# Designing a minibinder against Endonuclease III

Endonuclease III is a DNA repair enzyme that removes oxidized pyrimidines. The site considered here brings together its N-terminal helix, a loop and helix from later in the chain, and its C-terminal tail.

Target sequence: MSSYLREVLLEIYRGLYYHFGPQHWWPAESPFEVCVGAILTQNTNWRNVERAIENLKTRGFLSPEALHRLSVEELAGLIRPAGYFRIKAQRLKAFVDFLVSRYEGELSALAEKETDEIRKELLSIKGIGPETADSILLYALERPVFVVDAYTKRILLRHGLTTEEAGYDELQELFMKSLPRDTQLYNEYHALLVACGKHYCLSRKPRCSSSEKNSCPLVRVMT

The binder is a three-helix protein of 63 residues, starting from this sequence: MTPEEMQATTARIRQLVRRMNDPASSRAEFEAAFREVHGLIKAAPAKSDRKRLVRRFVDFFGE

Backbone model:
């Protein structure tokens, strides 16, 4: 039991939460919309994903059965705003075809399985990696699985909490072995790390120390 | 890295994690142990050895 590491990770969480407030992730009207968003958000910004999802919604295609009936070419055209739309259309079709063929298009049927089993099945889908699979588990299915991304790794590296050699699984386990197994905590923590990475812990010229109003909330955490 | 060197490094990392998990350890002692673990991992010459050591380090926190 790593009680001190738990304390450091909770100190980070509280600092971010105090600074940024609640993030209200994932903005969607259904669990299926979360799944679609998680696949479309790869290598693009959220505004582009919103435009692609609106295209699907306004034309009545935001359902497993409707997407299943579309050709990859038709789907690629509808999600063009998300960028990389041909590859993303293939990935989205692969997910939808999986859901229709194995679960009759019912996300609720998939959700009846144990978390590890769902994760294994999601990872078997071509083009679905750990970050996307765990985003679906956490944000669509409300399972206590921590989501790791490039922002998480960058912040932890800069604070001496990991090494370049740590992969996705090692970083995820660092959080999950140290923190309470709590879906709301994992949801908010991941969103706050993204906010920090976007506004302070930039890839180039991080904004660690500045004026009172622009100091990084993590400036004094383990350096 | 020879198998003997890997075993010795792994044993040292396990010892350092026990120190990190010790309720009596100060923040300074935790930070020093954490830093030493990362130093040991960086010192391993092969990438595959470094990744293996990271995996073991994370596993030991769960013990």
């Amino acid at each position: 039991m790593s009680s001190y590491l738990r304390e450091v990770l909770l100190e980070i969480y509280r600092g971010l939460y105090y600074h940024f407030g609640p993030q209200h992730w994932w903005p969607a009207e259904s669990p299926f919309e979360v799944c679609v968003g998680a696949i479309l958000t790869q290598n693009t910004n959220w505004r582009n994903v919103e435009r692609a999802i609106e295209n699907l919604k306004t034309r009545g295609f935001l359902s497993p059965e409707a997407l299943h009936r579309l050709s990859v070419e038709e789907l690629a055209g509808l999600i063009r705003p998300a960028g990389y739309f041909r590859i993303k259309a293939q990935r989205l079709k692969a997910f939808v075809d999986f859901l229709v063929s194995r679960y009759e298009g019912e996300l609720s049927a998939l959700a009846e399985k144990e978390t590890d089993e769902i994760r294994k099945e999601l990872l078997s889908i071509k083009g679905i990696g750990p970050e996307t699979a765990d985003s679906i588990l956490l944000y669509a299915l409300e399972r206590p699985v921590f989501v790791v991304d490039a922002y998480t790794k960058r912040i932890l590296l800069r604070h001496g909490l990991t090494t370049e050699e740590a992969g996705y699984d090692e970083l995820q386990e660092l959080f999950m072995k140290s923190l309470p197994r709590d879906t709301q905590l994992y949801n908010e923590y991941h969103a706050l790390l993204v906010a920090c990475g976007k506004h302070y812990c930039l890839s180039r010229k991080p904004r660690c120390s500045s004026s009172e109003k622009n100091s990084c909330p993590l400036v004094r955490v383990m350096t | 890295m020879t198998p003997e060197e890997m075993q010795a490094t792994t044993a040292r990392i396990r010892q350092l994690v026990r120190r990190m998990n010790d309720p009596a350890s100060s923040r300074a002692e935790f930070e020093a142990a954490f830093r030493e673990v990362h130093g040991l991992i960086k010192a391993a010459p092969a990438k595959s050895d470094r990744k293996r050591l990271v995996r073991r380090f994370v596993d030991f926190f769960g013990e």

Every structure and every change in binding described here is predicted by computation, and none is measured. Each variant is made from the current lead, the best design so far, and compared with it. Swaps always refer to binder residues.

## The third helix and its neighbors

The starting design cannot be placed reliably on the target, so what its residues touch is unknown. What happens with R50->N + K51->Y + F61->S, which takes two positive charges and a phenylalanine from the third helix? Predicted affinity decreases. The placement stays uncertain, leaving no contacts to explain why.

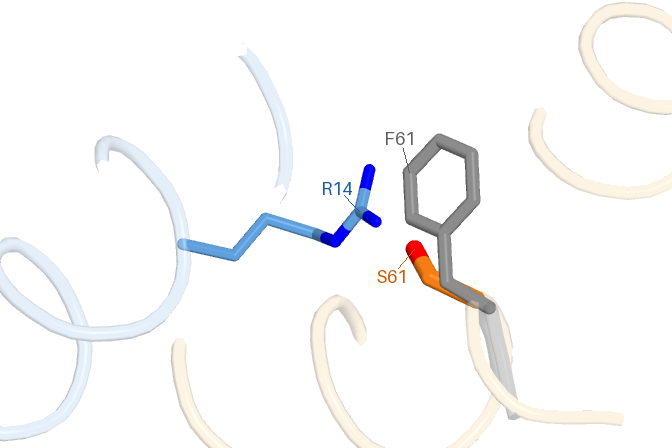
F61->S near target R14, with the old binder overlaid on the new pose; close-ups show the old side chain in gray, the new in orange and target residues in blue. Dashes in these pictures mark polar contacts in a single prediction; the text counts only contacts that most of the models share.

How about R27->E + F61->L + E63->P, reversing a charge in the second helix, shrinking a hydrophobic residue in the third and ending the chain in proline? This variant underperforms in silico. It has no dependable pose, and the swaps cannot be judged separately.

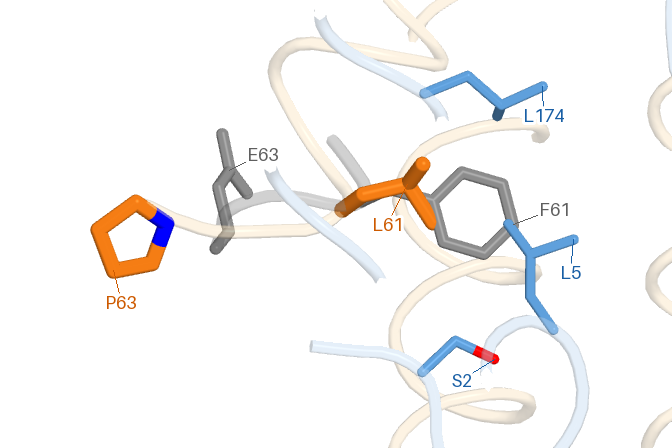
F61->L and E63->P, with target S2, L5 and L174.

Does R55->H, trading a long cation in the third helix for a mostly neutral ring, help or hurt? Computed binding goes down, with no trustworthy contacts to supply a reason.

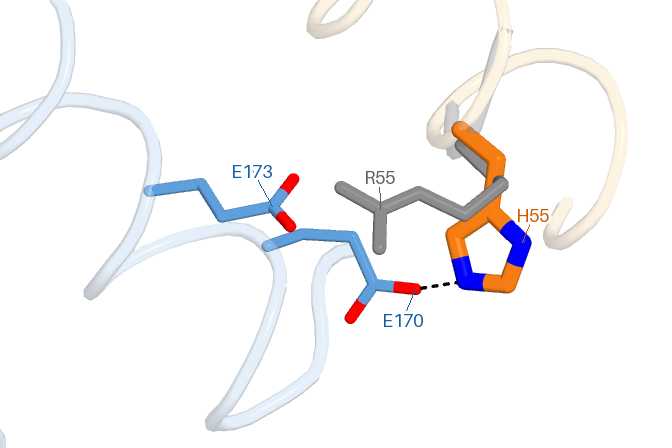
R55->H beside target E170 and E173.

What if R50->A alone cuts that arginine back to a methyl group? The modelled interface deteriorates. Alanine generally suits helices, but this binder still finds no settled position.

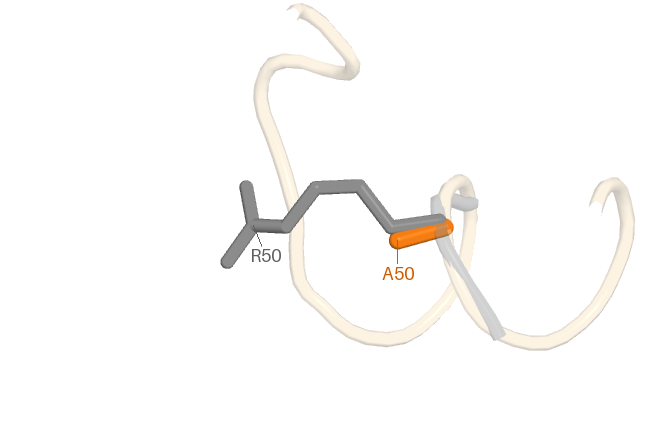
R50->A, with the old binder overlaid on the new pose and no target residue close enough to draw.

Where does H38->Y + I41->T + V58->H lead, enlarging a ring in the second helix and making two aliphatic positions more polar? It lowers predicted affinity. Lost hydrophobic packing could contribute, though the pose is too doubtful to tell.

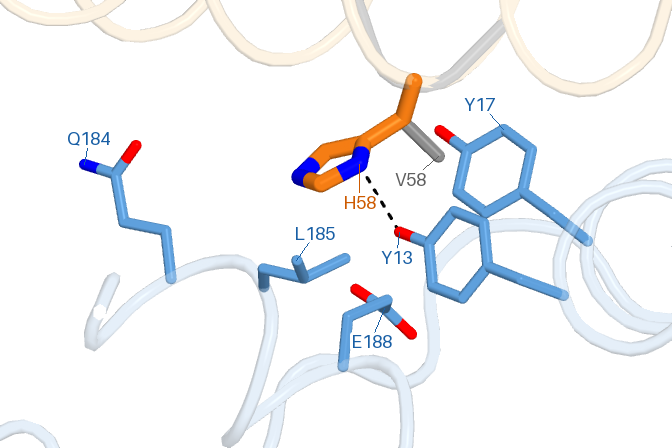
V58->H, with the old binder overlaid on the new pose, near target Y13, Y17, Q184, L185 and E188.

How does R50->L fare, removing the charge while keeping more bulk than alanine? It also underperforms in silico, again without a reliable placement. Both single swaps suggest that arginine offers something here, perhaps its charge.

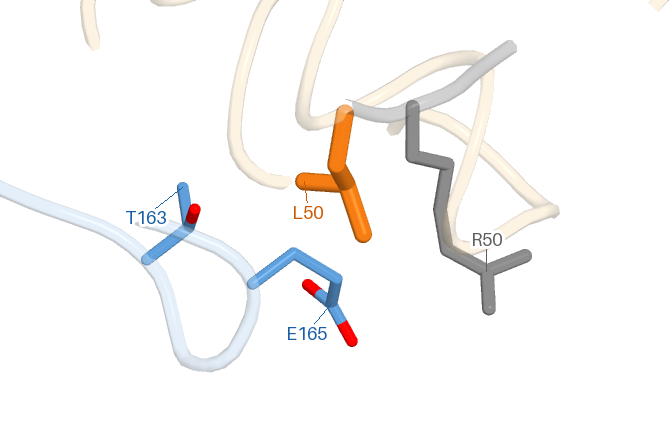
R50->L alongside target T163 and E165.

What comes of E63->M, which gives the binder's acidic last residue a hydrophobic side chain? A drop in computed binding follows, and the uncertain pose leaves it unexplained.

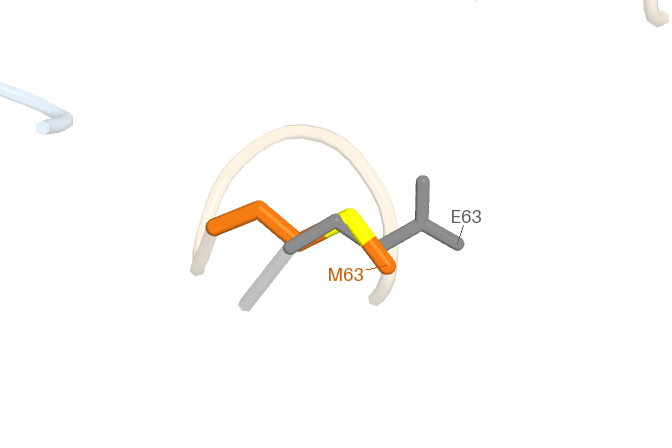
E63->M, with no target residue within drawing distance.

## The middle of the second helix

What about H38->N + I41->K + G62->W, putting an amide and a cation on the second helix and a bulky ring at the end of the third? Predicted affinity decreases, and the contacts remain unknown. The starting design is still the current lead.

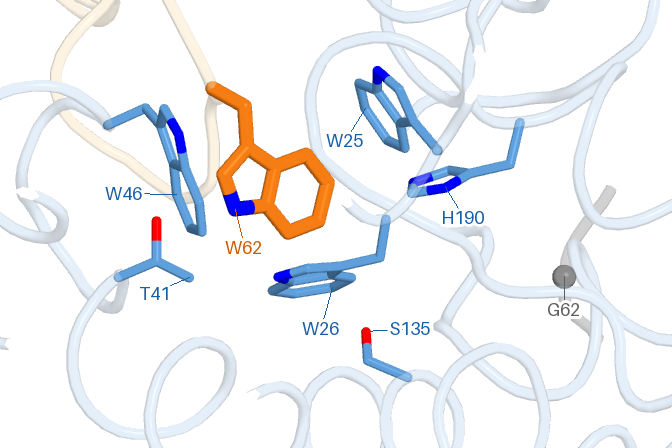
G62->W, with the old binder overlaid on the new pose, among target W25, W26, T41, W46, S135 and H190.

And H38->M, replacing a polar ring of unknown contacts with a flexible, nonpolar chain? The modelled interface improves greatly, and this variant becomes the current lead. The binder now has a well-defined pose, with its M38 resting against T162 in the target's loop. Methionine may mold itself to the threonine's methyl group without burying polar atoms. Tyrosine and asparagine both have polar groups, which fits that reading, although each came with other swaps.

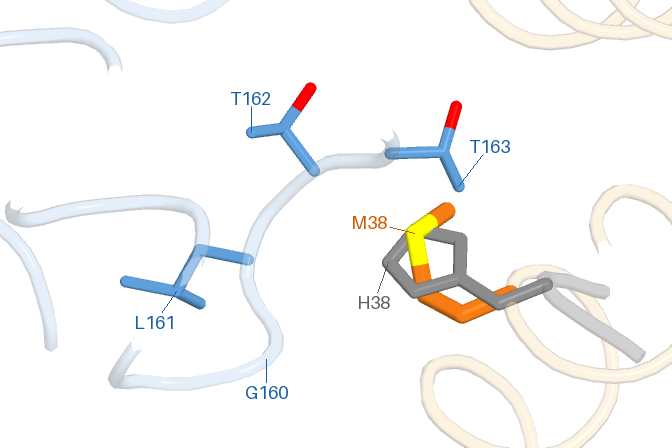
H38->M beside target G160, L161, T162 and T163.

## Facing the target's termini

In this lead, binder N21 grazes target M1 and S2, binder E31 lies against target M222, and binder F57 just reaches target L174. What does N21->S + E31->K + F57->N do? Computed binding goes down sharply, and the pose becomes uncertain again. Those modest contacts hardly explain such a loss. Removing F57 might disturb the binder's own core, but no swap is isolated.

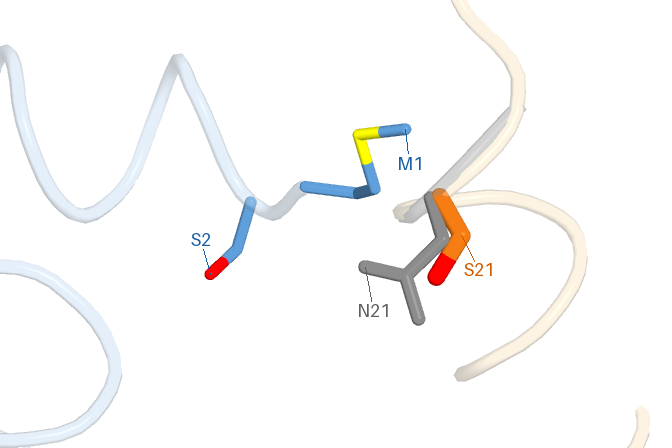
N21->S near target M1 and S2, with the variant overlaid on the earlier design's pose.

Binder R27 leans on target Y4, makes a backbone hydrogen bond with it, and forms salt bridges with target E7 and E11. How does R27->F compare? It underperforms in silico. The phenylalanine preserves the interactions with Y4 and reaches target V8, but the salt bridges disappear. Charge pairing seems to be worth more here than added nonpolar contact.

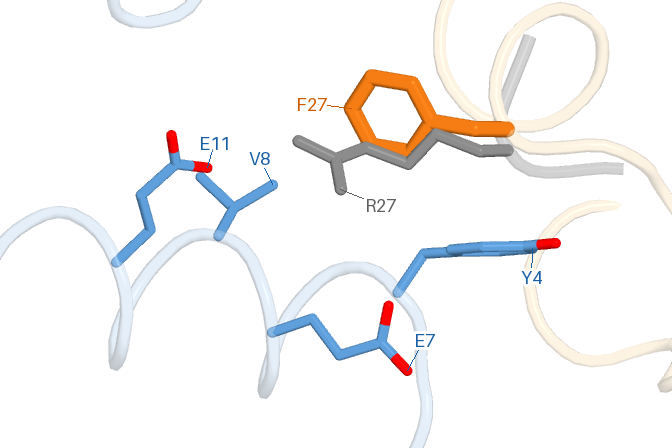
R27->F with target Y4, E7, V8 and E11.

## The target's acidic loop and helix, and the surrounding surface

Binder K47 brushes target E165, binder V54 sits against target E165, A166 and E170, and binder F61 meets target S2 and L5. What follows from K47->P + V54->F + F61->I? Predicted affinity increases substantially, and all three swaps join M38 in the current lead.

Binder P47 still only skims E165, while I61 retains L5 and gives up S2. Binder F54 spreads across target T162, A166, E170 and L171, and binder K51 moves from touching E165 to a salt bridge with E170. The larger ring plausibly fills the junction between the target's loop and helix, but the credit belongs to the combination.

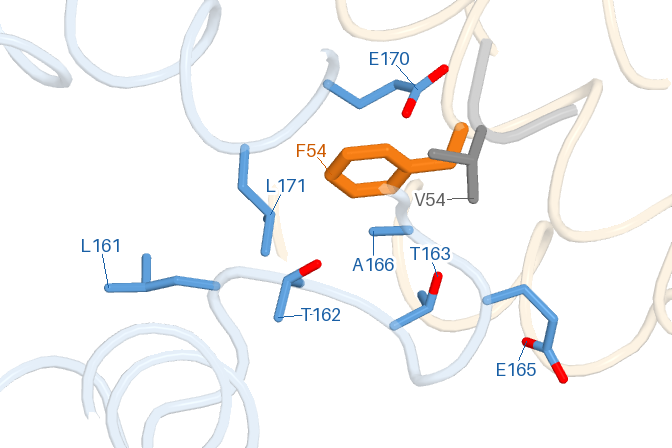
V54->F amid target L161, T162, T163, E165, A166, E170 and L171.

Over by the target's tail, binder E31 contacts target M222. Which way does E31->Y move things? The modelled interface deteriorates, even though tyrosine keeps M222 and adds target V8. The contacts do not account for this; perhaps a partly exposed position accommodates glutamate more easily than a large ring.

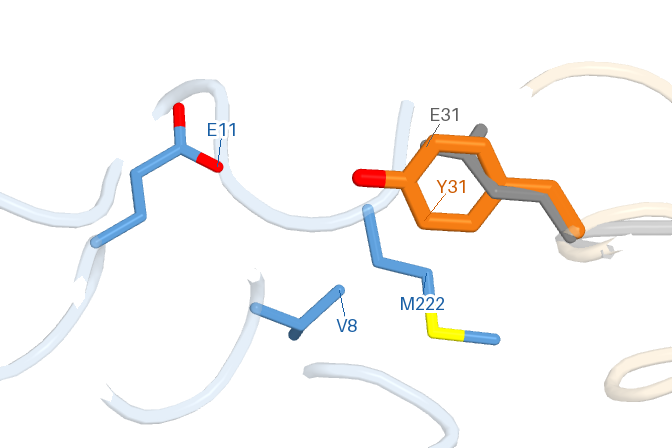
E31->Y near target V8, E11 and M222.

What happens when F54->N puts a small amide in place of the ring covering target T162, A166, E170 and L171? Computed binding falls steeply. Asparagine gains a hydrogen bond to target T163, but of the former packing partners only A166 remains, and binder K51 loses its salt bridge to E170. The hydrogen bond apparently cannot repay the lost burial. This isolates position 54 as important, though it compares phenylalanine with asparagine and not with the original valine.

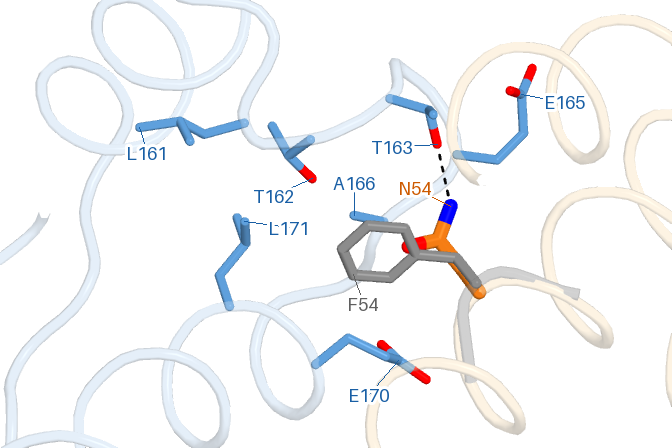
F54->N with target residues including T162, T163, A166, E170 and L171.

Binder R35 lightly contacts target M222 and T223, binder R50 lies along target E165 in a salt bridge, and binder F54 still spans the junction. What is the effect of R35->M + R50->H + F54->N? The variant underperforms in silico by a wide margin.

Binder M35 only grazes M222, H50 touches E165 without the salt bridge, and N54 again meets target T163 and A166. Target E170 also loses its salt bridge with binder K51 and its packing with binder R55. Since F54->N alone causes a large predicted loss, it may explain much of this one, leaving the other swaps' effects unclear.

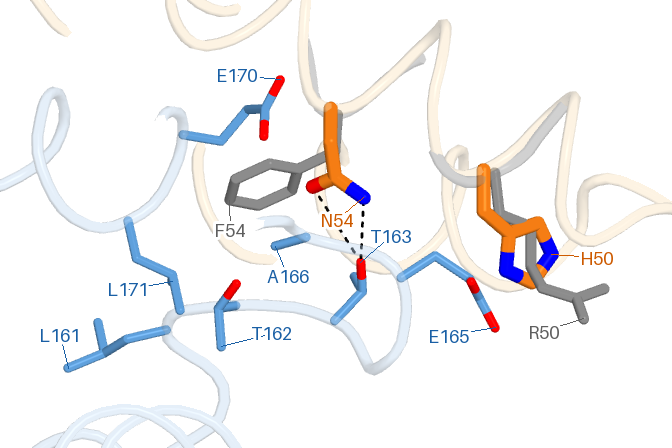
F54->N and R50->H with target residues including T163, E165, A166 and E170.

## The target's N-terminal helix

In the current lead, binder R27 has its packing and backbone hydrogen bond with target Y4, plus a salt bridge with target E11. What does the shorter, branched side chain of R27->I bring? Predicted affinity decreases. Isoleucine still touches Y4, but the hydrogen bond and salt bridge are gone. As with phenylalanine, nonpolar contact seems an inadequate substitute for a charge that reaches this acidic surface.

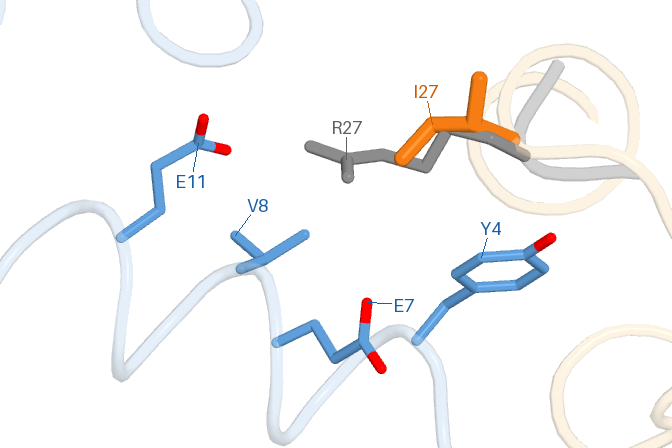
R27->I with target Y4, E7, V8 and E11.

## The interface as a whole

The best design overall carries H38->M + K47->P + V54->F + F61->I. It far outperforms the start in silico, and its interface is predicted with confidence.

Its sequence: MTPEEMQATTARIRQLVRRMNDPASSRAEFEAAFREVMGLIKAAPAPSDRKRLFRRFVDFIGE

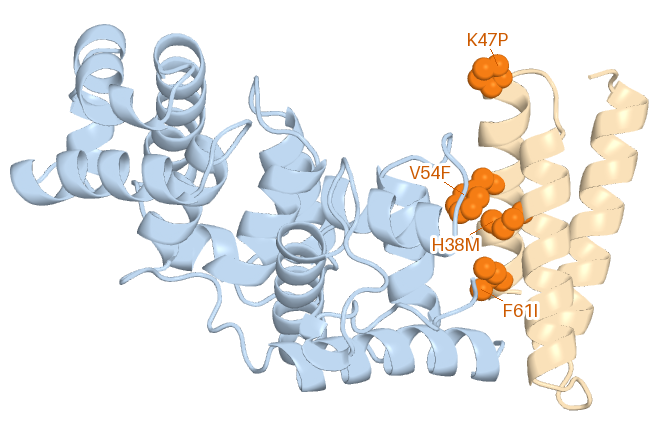
The whole final complex, with the target pale blue, the binder pale orange and side chains that differ from the start as orange spheres.

So what does this target want? The predictions favor a hydrophobic center: a flexible nonpolar residue at binder position 38 against target T162, and a large aromatic at position 54 across target T162, A166, E170 and L171. Binder F30 and I61 extend that surface to target L5, binder F34 to target L161 and M222, and binder I41 to target T163, although none of these is tested alone.

Around the center, the predictions favor long, positive side chains facing the target's glutamates: binder R27 with E11, R50 with E165, K51 with E170, and R55 with E170 and E173. They argue against a small polar residue at binder position 54, a tyrosine at 31, and giving up the arginines at 27, 50 or 55, even where the replacement touches more of the target.